# Tuning a nanobody against an ATP-binding cassette protein

The target is an ATP-binding cassette domain-containing protein, possibly just one domain of it: MTKTLAVSGITRSFRGVKALVGVDLTVTSGAVLGLIGPNGAGKSTLVNIISGYDRPDTGTVTMDGVDVTRTDARTKARNGLARTFQHGHTYHGLSVRENIEVAALGTGRRRAEARRRATELMERLGIADRANQLAAALPHGTERRLGVARALAIEPRYLLLDEPAAGLNEGEIGEFGDVVRSIAAEGTGVLLIDHNIRLIMAVCDTIHVVVQGKSFLEGTPETVQRSEALAEAYLGRSGRAHDAA

The starting nanobody, numbered sequentially rather than by an antibody scheme: QVQLQESGGGLVAAGGSLRLSCAASGNLSSFGQLGWYRQAPGKERELVASIFRDGKTLYADSVKGRFTISRDNAKNTVYLAMASLKPEDTAVYYCAAGPDDDLYIGFLFGLTIDYWGQGTQVTVSS

Predicted starting complex, target first:
Amino acid sequence: MTKTLAVSGITRSFRGVKALVGVDLTVTSGAVLGLIGPNGAGKSTLVNIISGYDRPDTGTVTMDGVDVTRTDARTKARNGLARTFQHGHTYHGLSVRENIEVAALGTGRRRAEARRRATELMERLGIADRANQLAAALPHGTERRLGVARALAIEPRYLLLDEPAAGLNEGEIGEFGDVVRSIAAEGTGVLLIDHNIRLIMAVCDTIHVVVQGKSFLEGTPETVQRSEALAEAYLGRSGRAHDAA
Amino acid sequence: QVQLQESGGGLVAAGGSLRLSCAASGNLSSFGQLGWYRQAPGKERELVASIFRDGKTLYADSVKGRFTISRDNAKNTVYLAMASLKPEDTAVYYCAAGPDDDLYIGFLFGLTIDYWGQGTQVTVSS
Repeated sequence: MTKTLAVSGITRSFRGVKALVGVDLTVTSGAVLGLIGPNGAGKSTLVNIISGYDRPDTGTVTMDGVDVTRTDARTKARNGLARTFQHGHTYHGLSVRENIEVAALGTGRRRAEARRRATELMERLGIADRANQLAAALPHGTERRLGVARALAIEPRYLLLDEPAAGLNEGEIGEFGDVVRSIAAEGTGVLLIDHNIRLIMAVCDTIHVVVQGKSFLEGTPETVQRSEALAEAYLGRSGRAHDAA
Repeated sequence: QVQLQESGGGLVAAGGSLRLSCAASGNLSSFGQLGWYRQAPGKERELVASIFRDGKTLYADSVKGRFTISRDNAKNTVYLAMASLKPEDTAVYYCAAGPDDDLYIGFLFGLTIDYWGQGTQVTVSS
């Protein structure tokens, strides 16, 4: 049985504003699914729902055949769903190493094992030279790499990466892309949300496009990358409000 | 570092015409994707027209047939000729420049915009 993290028919409104109006997507174990769309398309709301920080109005979230729609974020994390955050989820008063160790200990590891895991992850994410530095003192790009390392410390089956490449230069983005591919190659299902379209096109197996809270198109990077038909369909959709005849 | 500066906005009666210009401080030919976005009060910024290095143009349906985008690399300028203007065209219009990488969808979604202009107001009176 192929292992998947899937959402079906997800809707969500906030005081009359429809943030999501029908999203269907599937993250497959060992694959990278890219999620792209214009600003305000509902990408953050969707990630909050999948990870258990918000609940959908309708629709389902299924992890490896189990309905986890109403399961909270802590329970999802214990069951192998990790995510990164744009802001505020590293312990600023702890060092880089300590931030990762705390996450690893949270899975029941002994202290020595958690320290070995932290060392491996710091090397993997290219932050080992800052192991003893406080998280509060990190540049933004390094803090995001720390966030990824913390998420990996729980050895997730599924990983939600929320703008992990923000603030990285071109070389760093290339190195990070290799890390994402290696995570998927180990069997982790990855959902990658980033504004860096080059990263998305380079590392994703499939790209899901969301527009105005709704699933719009899904395809390979090649299909999405240069699709004039997709561009015309998007532009035509956005411009038809006044010509109903 | 490149700066984009729009000009040519203003007040115009419905049915009228305007021509927006966007002057670049750097080499405009280094951008593969150029375009115009607009933002009406209370609305999201939306793509109006784009022009790519190969000369391909794309237009929002709401302006197709009325607006024409063009570029003049020798003058480092991109233009938006607007005809048959309607009150719903009222917005702040922004020039945008994106990378030379043929990633149409990134530019169309406003995700791969390297530089934005300051914006120029277009107001169409009924």

All structures and binding outcomes here are computational predictions, and none has been measured.

## The CDR3 loop

Step 1. What does Y104P/I105F do in the binder's CDR3?

Result: The pair ranks higher and becomes the working design. Ile105 touched only the target's Ile36 and Leu230. In a shifted pose, Phe105 also reaches Ile197, Met201, Val224, Gln225, Ala231 and Tyr234, a mostly nonpolar pocket that plausibly suits an aromatic ring. Pro104 keeps tyrosine's contact with target Glu228, adds Arg226 and may stiffen the loop. Binder residues 105 and 106 gain backbone hydrogen bonds to target Gln225, and Asp101 forms a salt bridge with target Arg226. Neither mutation can be credited alone.

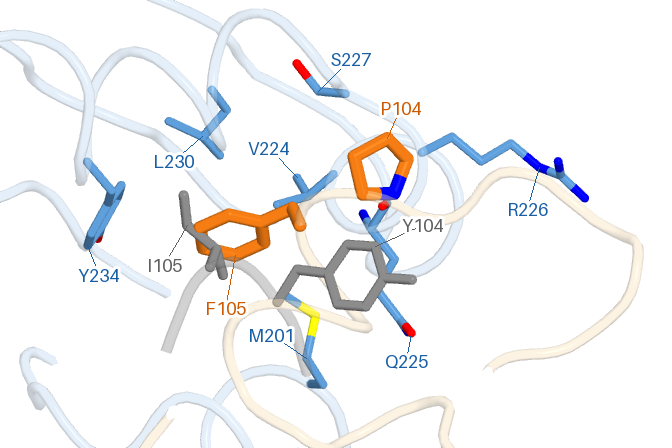
Y104P/I105F near Met201, Gln225, Arg226 and Tyr234, with old side chains gray, new ones orange and target residues blue. Here and below, any dashes link polar atoms that lie close in one sampled model; the description keeps to bonds found in a majority of the models.

Step 2. How does F105W/L108M fare?

Result: It ranks far lower, with no reliable placement for the binder. Phe105 occupied the pocket, while Leu108 lay against the target's Ala231, Tyr234 and Leu235. Tryptophan may be too bulky, or methionine too flexible.

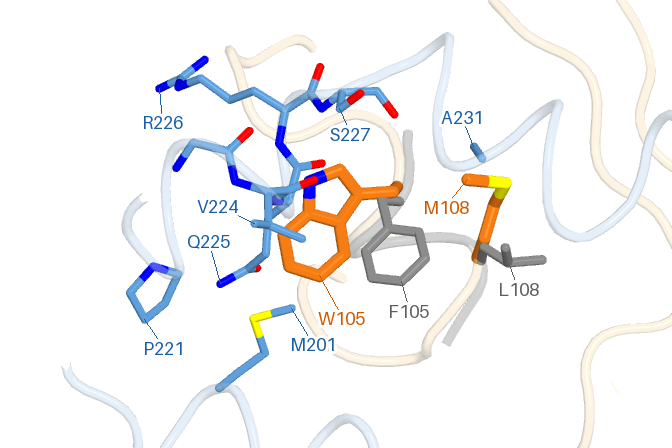
F105W/L108M laid onto the earlier pose, near target Met201, Val224, Gln225 and Ala231.

Step 3. What about F109W/L111H, further along the loop?

Result: This is computed to be strongly unfavorable, and no dependable pose emerges. Phe109 met the target's Ile197 and Tyr234, and Leu111 met Arg198 and Met201. A larger ring or a more polar side chain could disturb this greasy contact.

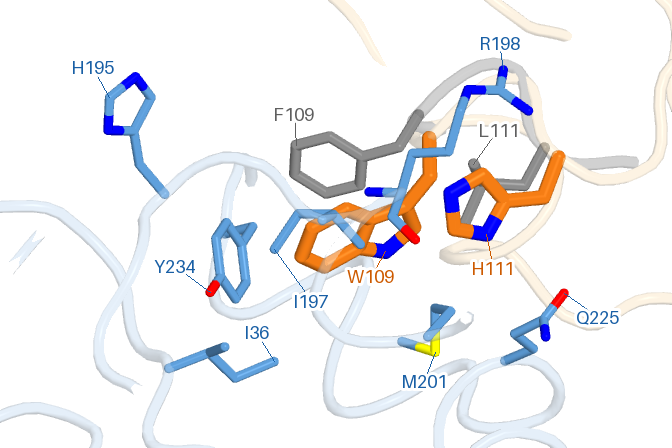
F109W/L111H laid onto the earlier pose, near target Ile197, Arg198, Met201 and Tyr234.

Step 4. What follows from D102F/G106L?

Result: The variant ranks far lower, its position on the target uncertain. Asp102 only grazed target Arg226, whereas Gly106 hydrogen-bonded to the backbone of target Gln225. Glycine permits close approaches and backbone angles that leucine may not, though the lost charge at 102 could also matter.

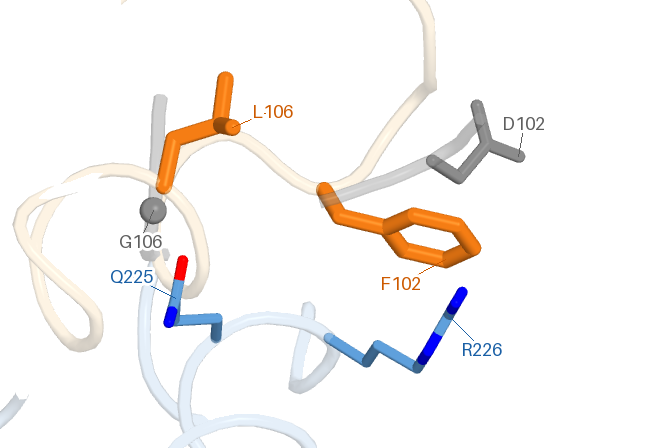
D102F/G106L laid onto the earlier pose, beside target Gln225 and Arg226.

Step 5. And D102W/L111Q?

Result: It too ranks far lower and cannot be placed with confidence. Tryptophan removes an acid near target Arg226, and glutamine puts a polar amide where leucine met target Arg198 and Met201. Either could be costly.

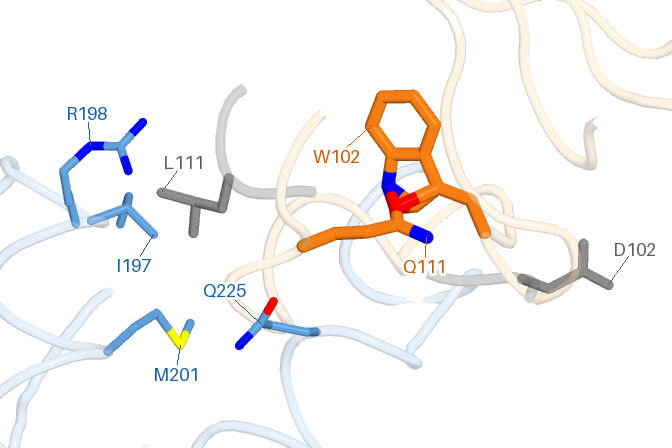
D102W/L111Q laid onto the earlier pose, near target Ile197, Arg198, Met201 and Gln225.

## Around Arg226 and the neighboring helices

Step 6. What does lengthening a CDR3 acid with D101E do?

Result: The mutation is computed to be favorable and joins the working design. Glu101 retains the salt bridge to target Arg226, and Phe52 in the binder's CDR2 gains contact with target Glu228. The extra methylene may let the charges pair with less strain.

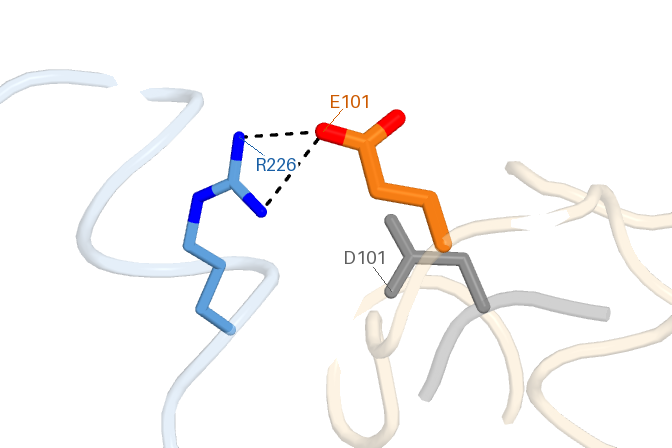
D101E beside target Arg226.

Step 7. How does L103V/F109Y compare?

Result: It ranks far lower. Leu103 rested on the target's Gln225 and Arg226, which the shorter valine only brushes. Tyr109 keeps phenylalanine's contacts with target Ile197 and Tyr234 but loses Ala241, while Phe105 picks up target Ile197. These modest changes do not explain so large a drop.

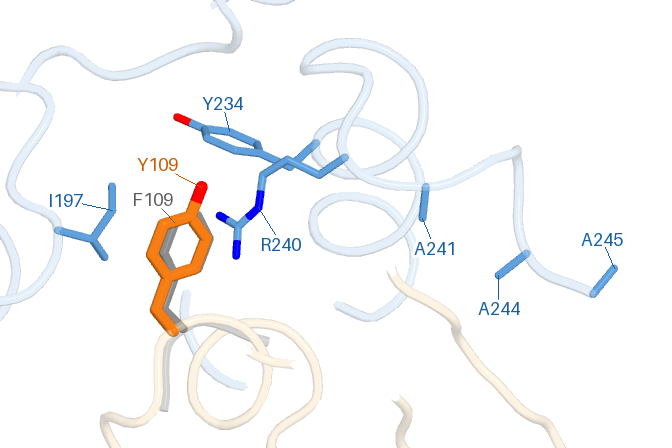
F109Y near target Ile197, Tyr234 and Ala241.

Step 8. What happens with F52S/T112S, in CDR2 and CDR3?

Result: The pair is computed to be strongly unfavorable and yields no trustworthy pose. Phe52 leaned on target Glu228, while Thr112 hardly reached target Gln225. Losing the ring seems the bigger change, but either serine might unsettle its loop.

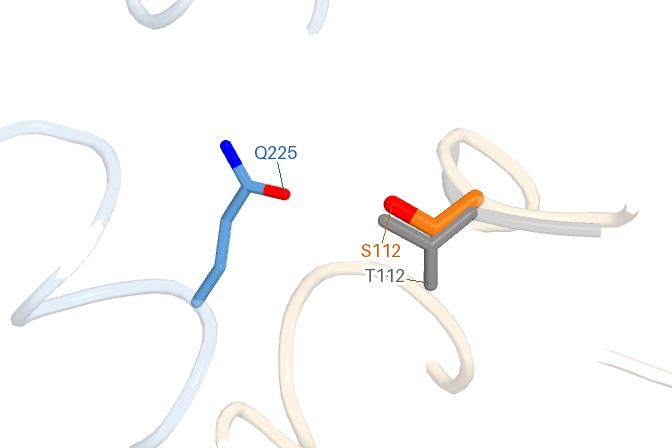
T112S laid onto the earlier pose, near target Gln225.

Step 9. What about F52H/L111E?

Result: This ranks far lower, again without a credible pose. Histidine keeps a ring at 52, though a more polar one. Glutamate might in principle pair with target Arg198, which Leu111 touched, but it also brings a charge close to the nonpolar Ile197 and Met201.

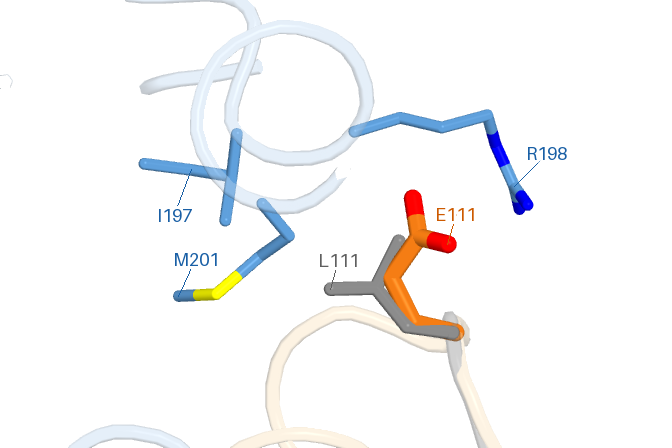
L111E laid onto the earlier pose, near target Ile197, Arg198 and Met201.

Step 10. What comes of shortening two CDR3 leucines with L103V/L108V?

Result: The pair ranks higher, and both valines are carried forward. Val103 keeps target Gln225 but loses Arg226, and Val108 keeps target Leu235 but loses Ala231. Phe105 trades target Ile36 for Ile197, and the backbone of Gly110 gains a hydrogen bond to target Arg198. Smaller side chains may let the loop settle better, despite binder Asp54 now approaching the similarly charged target Glu228. Since L103V appears here too, suspicion for step 7 falls on F109Y.

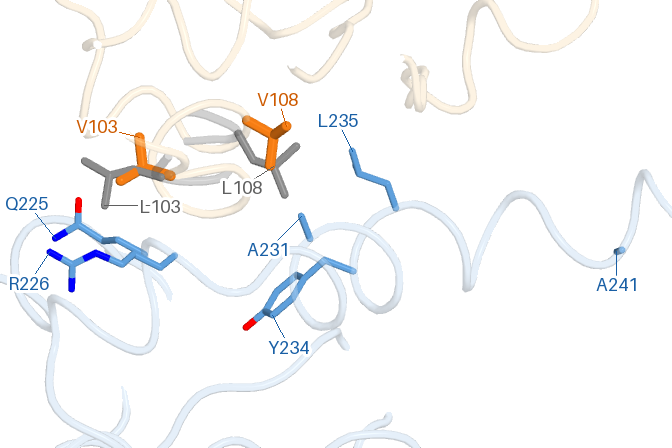
L103V/L108V near target Gln225, Arg226, Ala231 and Leu235.

## The pocket rim and CDR1

Step 11. What does G106L do by itself?

Result: It is computed to be strongly unfavorable. Leucine touches target Gln225 but loses glycine's backbone hydrogen bond to it. The binder moves, Glu101 loses its salt bridge with target Arg226, and Phe105 leaves target Ile197 and Met201. A side chain here apparently pries the loop out of position.

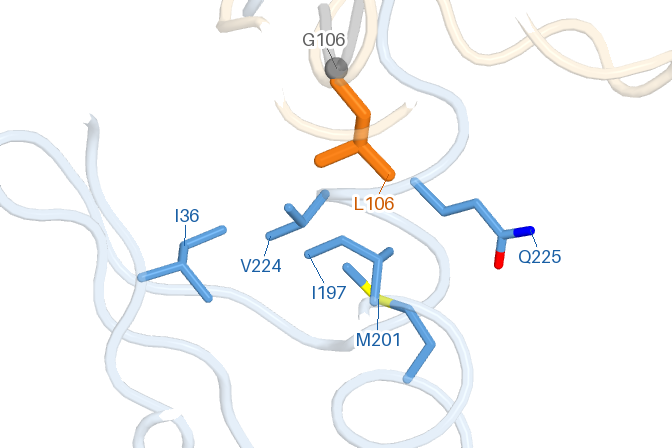
G106L with the old binder laid onto the new pose, near target Ile197, Met201, Val224 and Gln225.

Step 12. How does Q33R/F109Y fare?

Result: It ranks far lower. Position 33, in CDR1, makes no lasting contact with the target as either residue. Tyr109 still meets target Ile197 and Tyr234 and adds a backbone hydrogen bond to Arg198. However, the binder repositions, and target Glu228 loses both its contact with Phe52 and its salt bridge with Lys56, which may account for the drop.

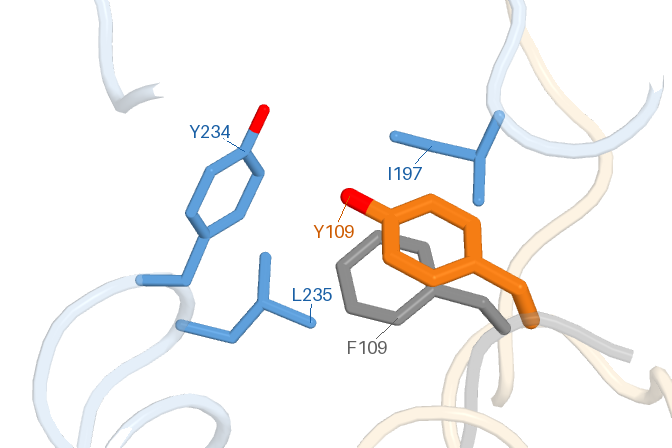
F109Y near target Ile197, Tyr234 and Leu235.

Step 13. And F31I/F109Y?

Result: This also ranks far lower. Residue 31 in CDR1 stays essentially clear of the target, and Tyr109 keeps the same two partners. Binder Leu58 loses target Ala231, and Leu111 exchanges target Met201 for Gln225. Tyr109 has now fared poorly with three different companions, suggesting that its hydroxyl is unwelcome, although it is never tested alone.

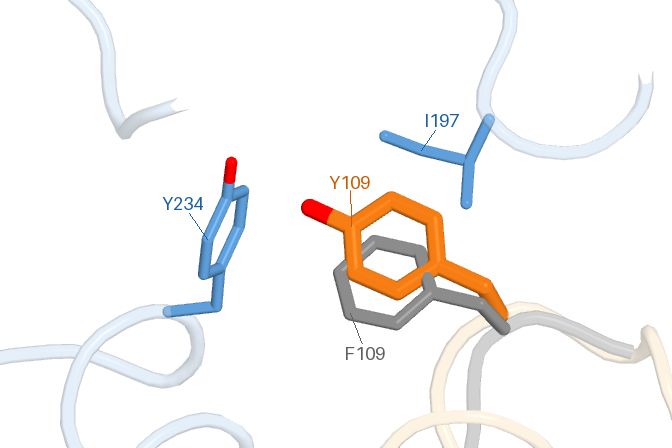
F109Y beside target Ile197 and Tyr234.

Step 14. What is the effect of L28I in CDR1?

Result: It ranks about the same, so the working design keeps leucine. Neither residue consistently touches the target, which fits a neutral swap between similar side chains.

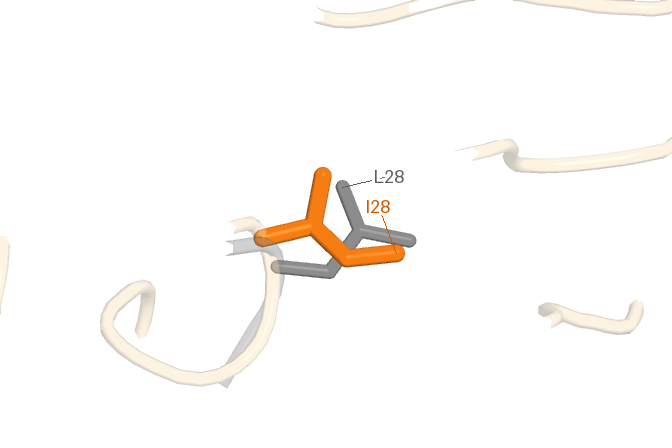
L28I, with no target residue close enough to draw.

Step 15. What about L28I/G106L together?

Result: The combination is computed to be strongly unfavorable. Ile28 remains off the interface. Leu106 loses the backbone hydrogen bond and lies against target Met201, Val224 and Gln225, all former partners of Phe105. In the altered pose, that ring leaves target Ile197 and Met201 for Val209, Phe216 and Leu217, and the Glu101 salt bridge breaks. Steps 11 and 14 point to G106L as the cause.

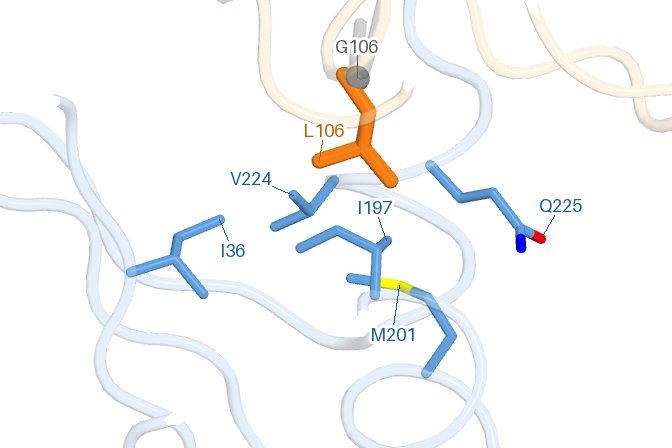
G106L with the old binder laid onto the new pose, near target Ile36, Met201, Val224 and Gln225.

Step 16. What does G98S/L111S do in CDR3?

Result: It ranks far lower. Residue 98 has no stable target contact before or after. Leu111 covered the target's Ile197, Arg198 and Met201, which the small, polar serine only skims. Lost nonpolar contact is a likely cause, though replacing Gly98 could also alter the loop.

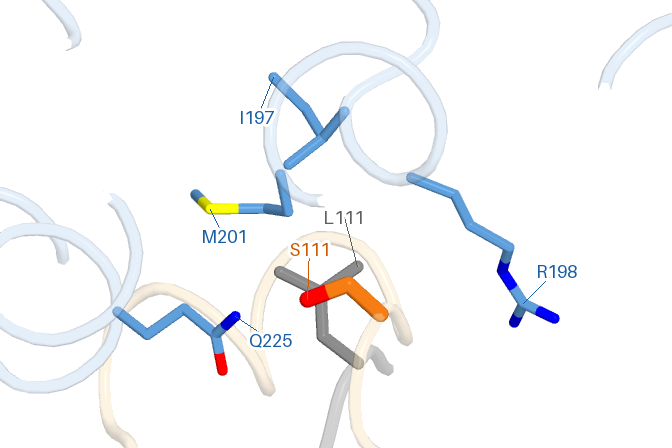
L111S near target Ile197, Arg198, Met201 and Gln225.

## What this target wants

The best design comes from step 10 and carries D101E/L103V/Y104P/I105F/L108V. It ranks far higher than the start, with moderate confidence in its predicted interface.

Its sequence: QVQLQESGGGLVAAGGSLRLSCAASGNLSSFGQLGWYRQAPGKERELVASIFRDGKTLYADSVKGRFTISRDNAKNTVYLAMASLKPEDTAVYYCAAGPDEDVPFGFVFGLTIDYWGQGTQVTVSS

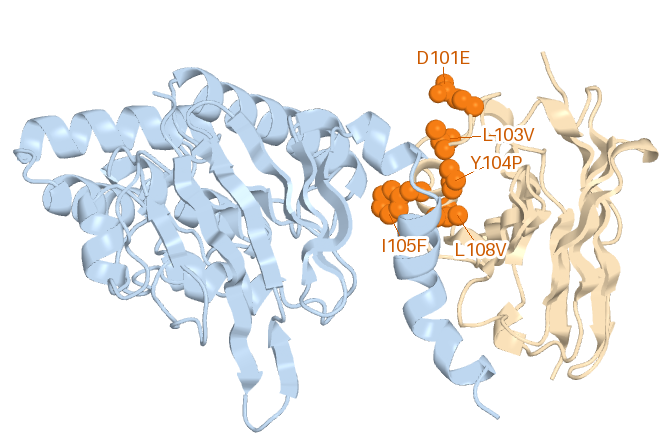
The final complex, with the target pale blue, the binder pale orange and side chains that differ from the start as orange spheres.

The predictions favor a CDR3 that seats Phe105 among the target's Ile197, Met201, Val224, Leu230, Ala231 and Tyr234, with Phe109 and Leu111 covering the nonpolar surface alongside. They favor glycine at 106, preserving its backbone hydrogen bond to target Gln225, and glutamate over aspartate at 101, facing target Arg226. Proline at 104 and compact valines at 103 and 108 belong to the preferred loop, though each arrives as half of a pair.

Outside CDR3, the modelled interface uses an aromatic Phe52 against target Glu228, a positive Lys56 pairing with target Glu228 and Glu232, and a nonpolar Leu58 against target Ala231 and Leu235.

The clearest thing to avoid is leucine at 106. On evidence from paired mutations only, the predictions also disfavor polar replacements for Leu111 or Phe52, tyrosine at 109, tryptophan at 105 or 109, and large aromatics in place of Asp102.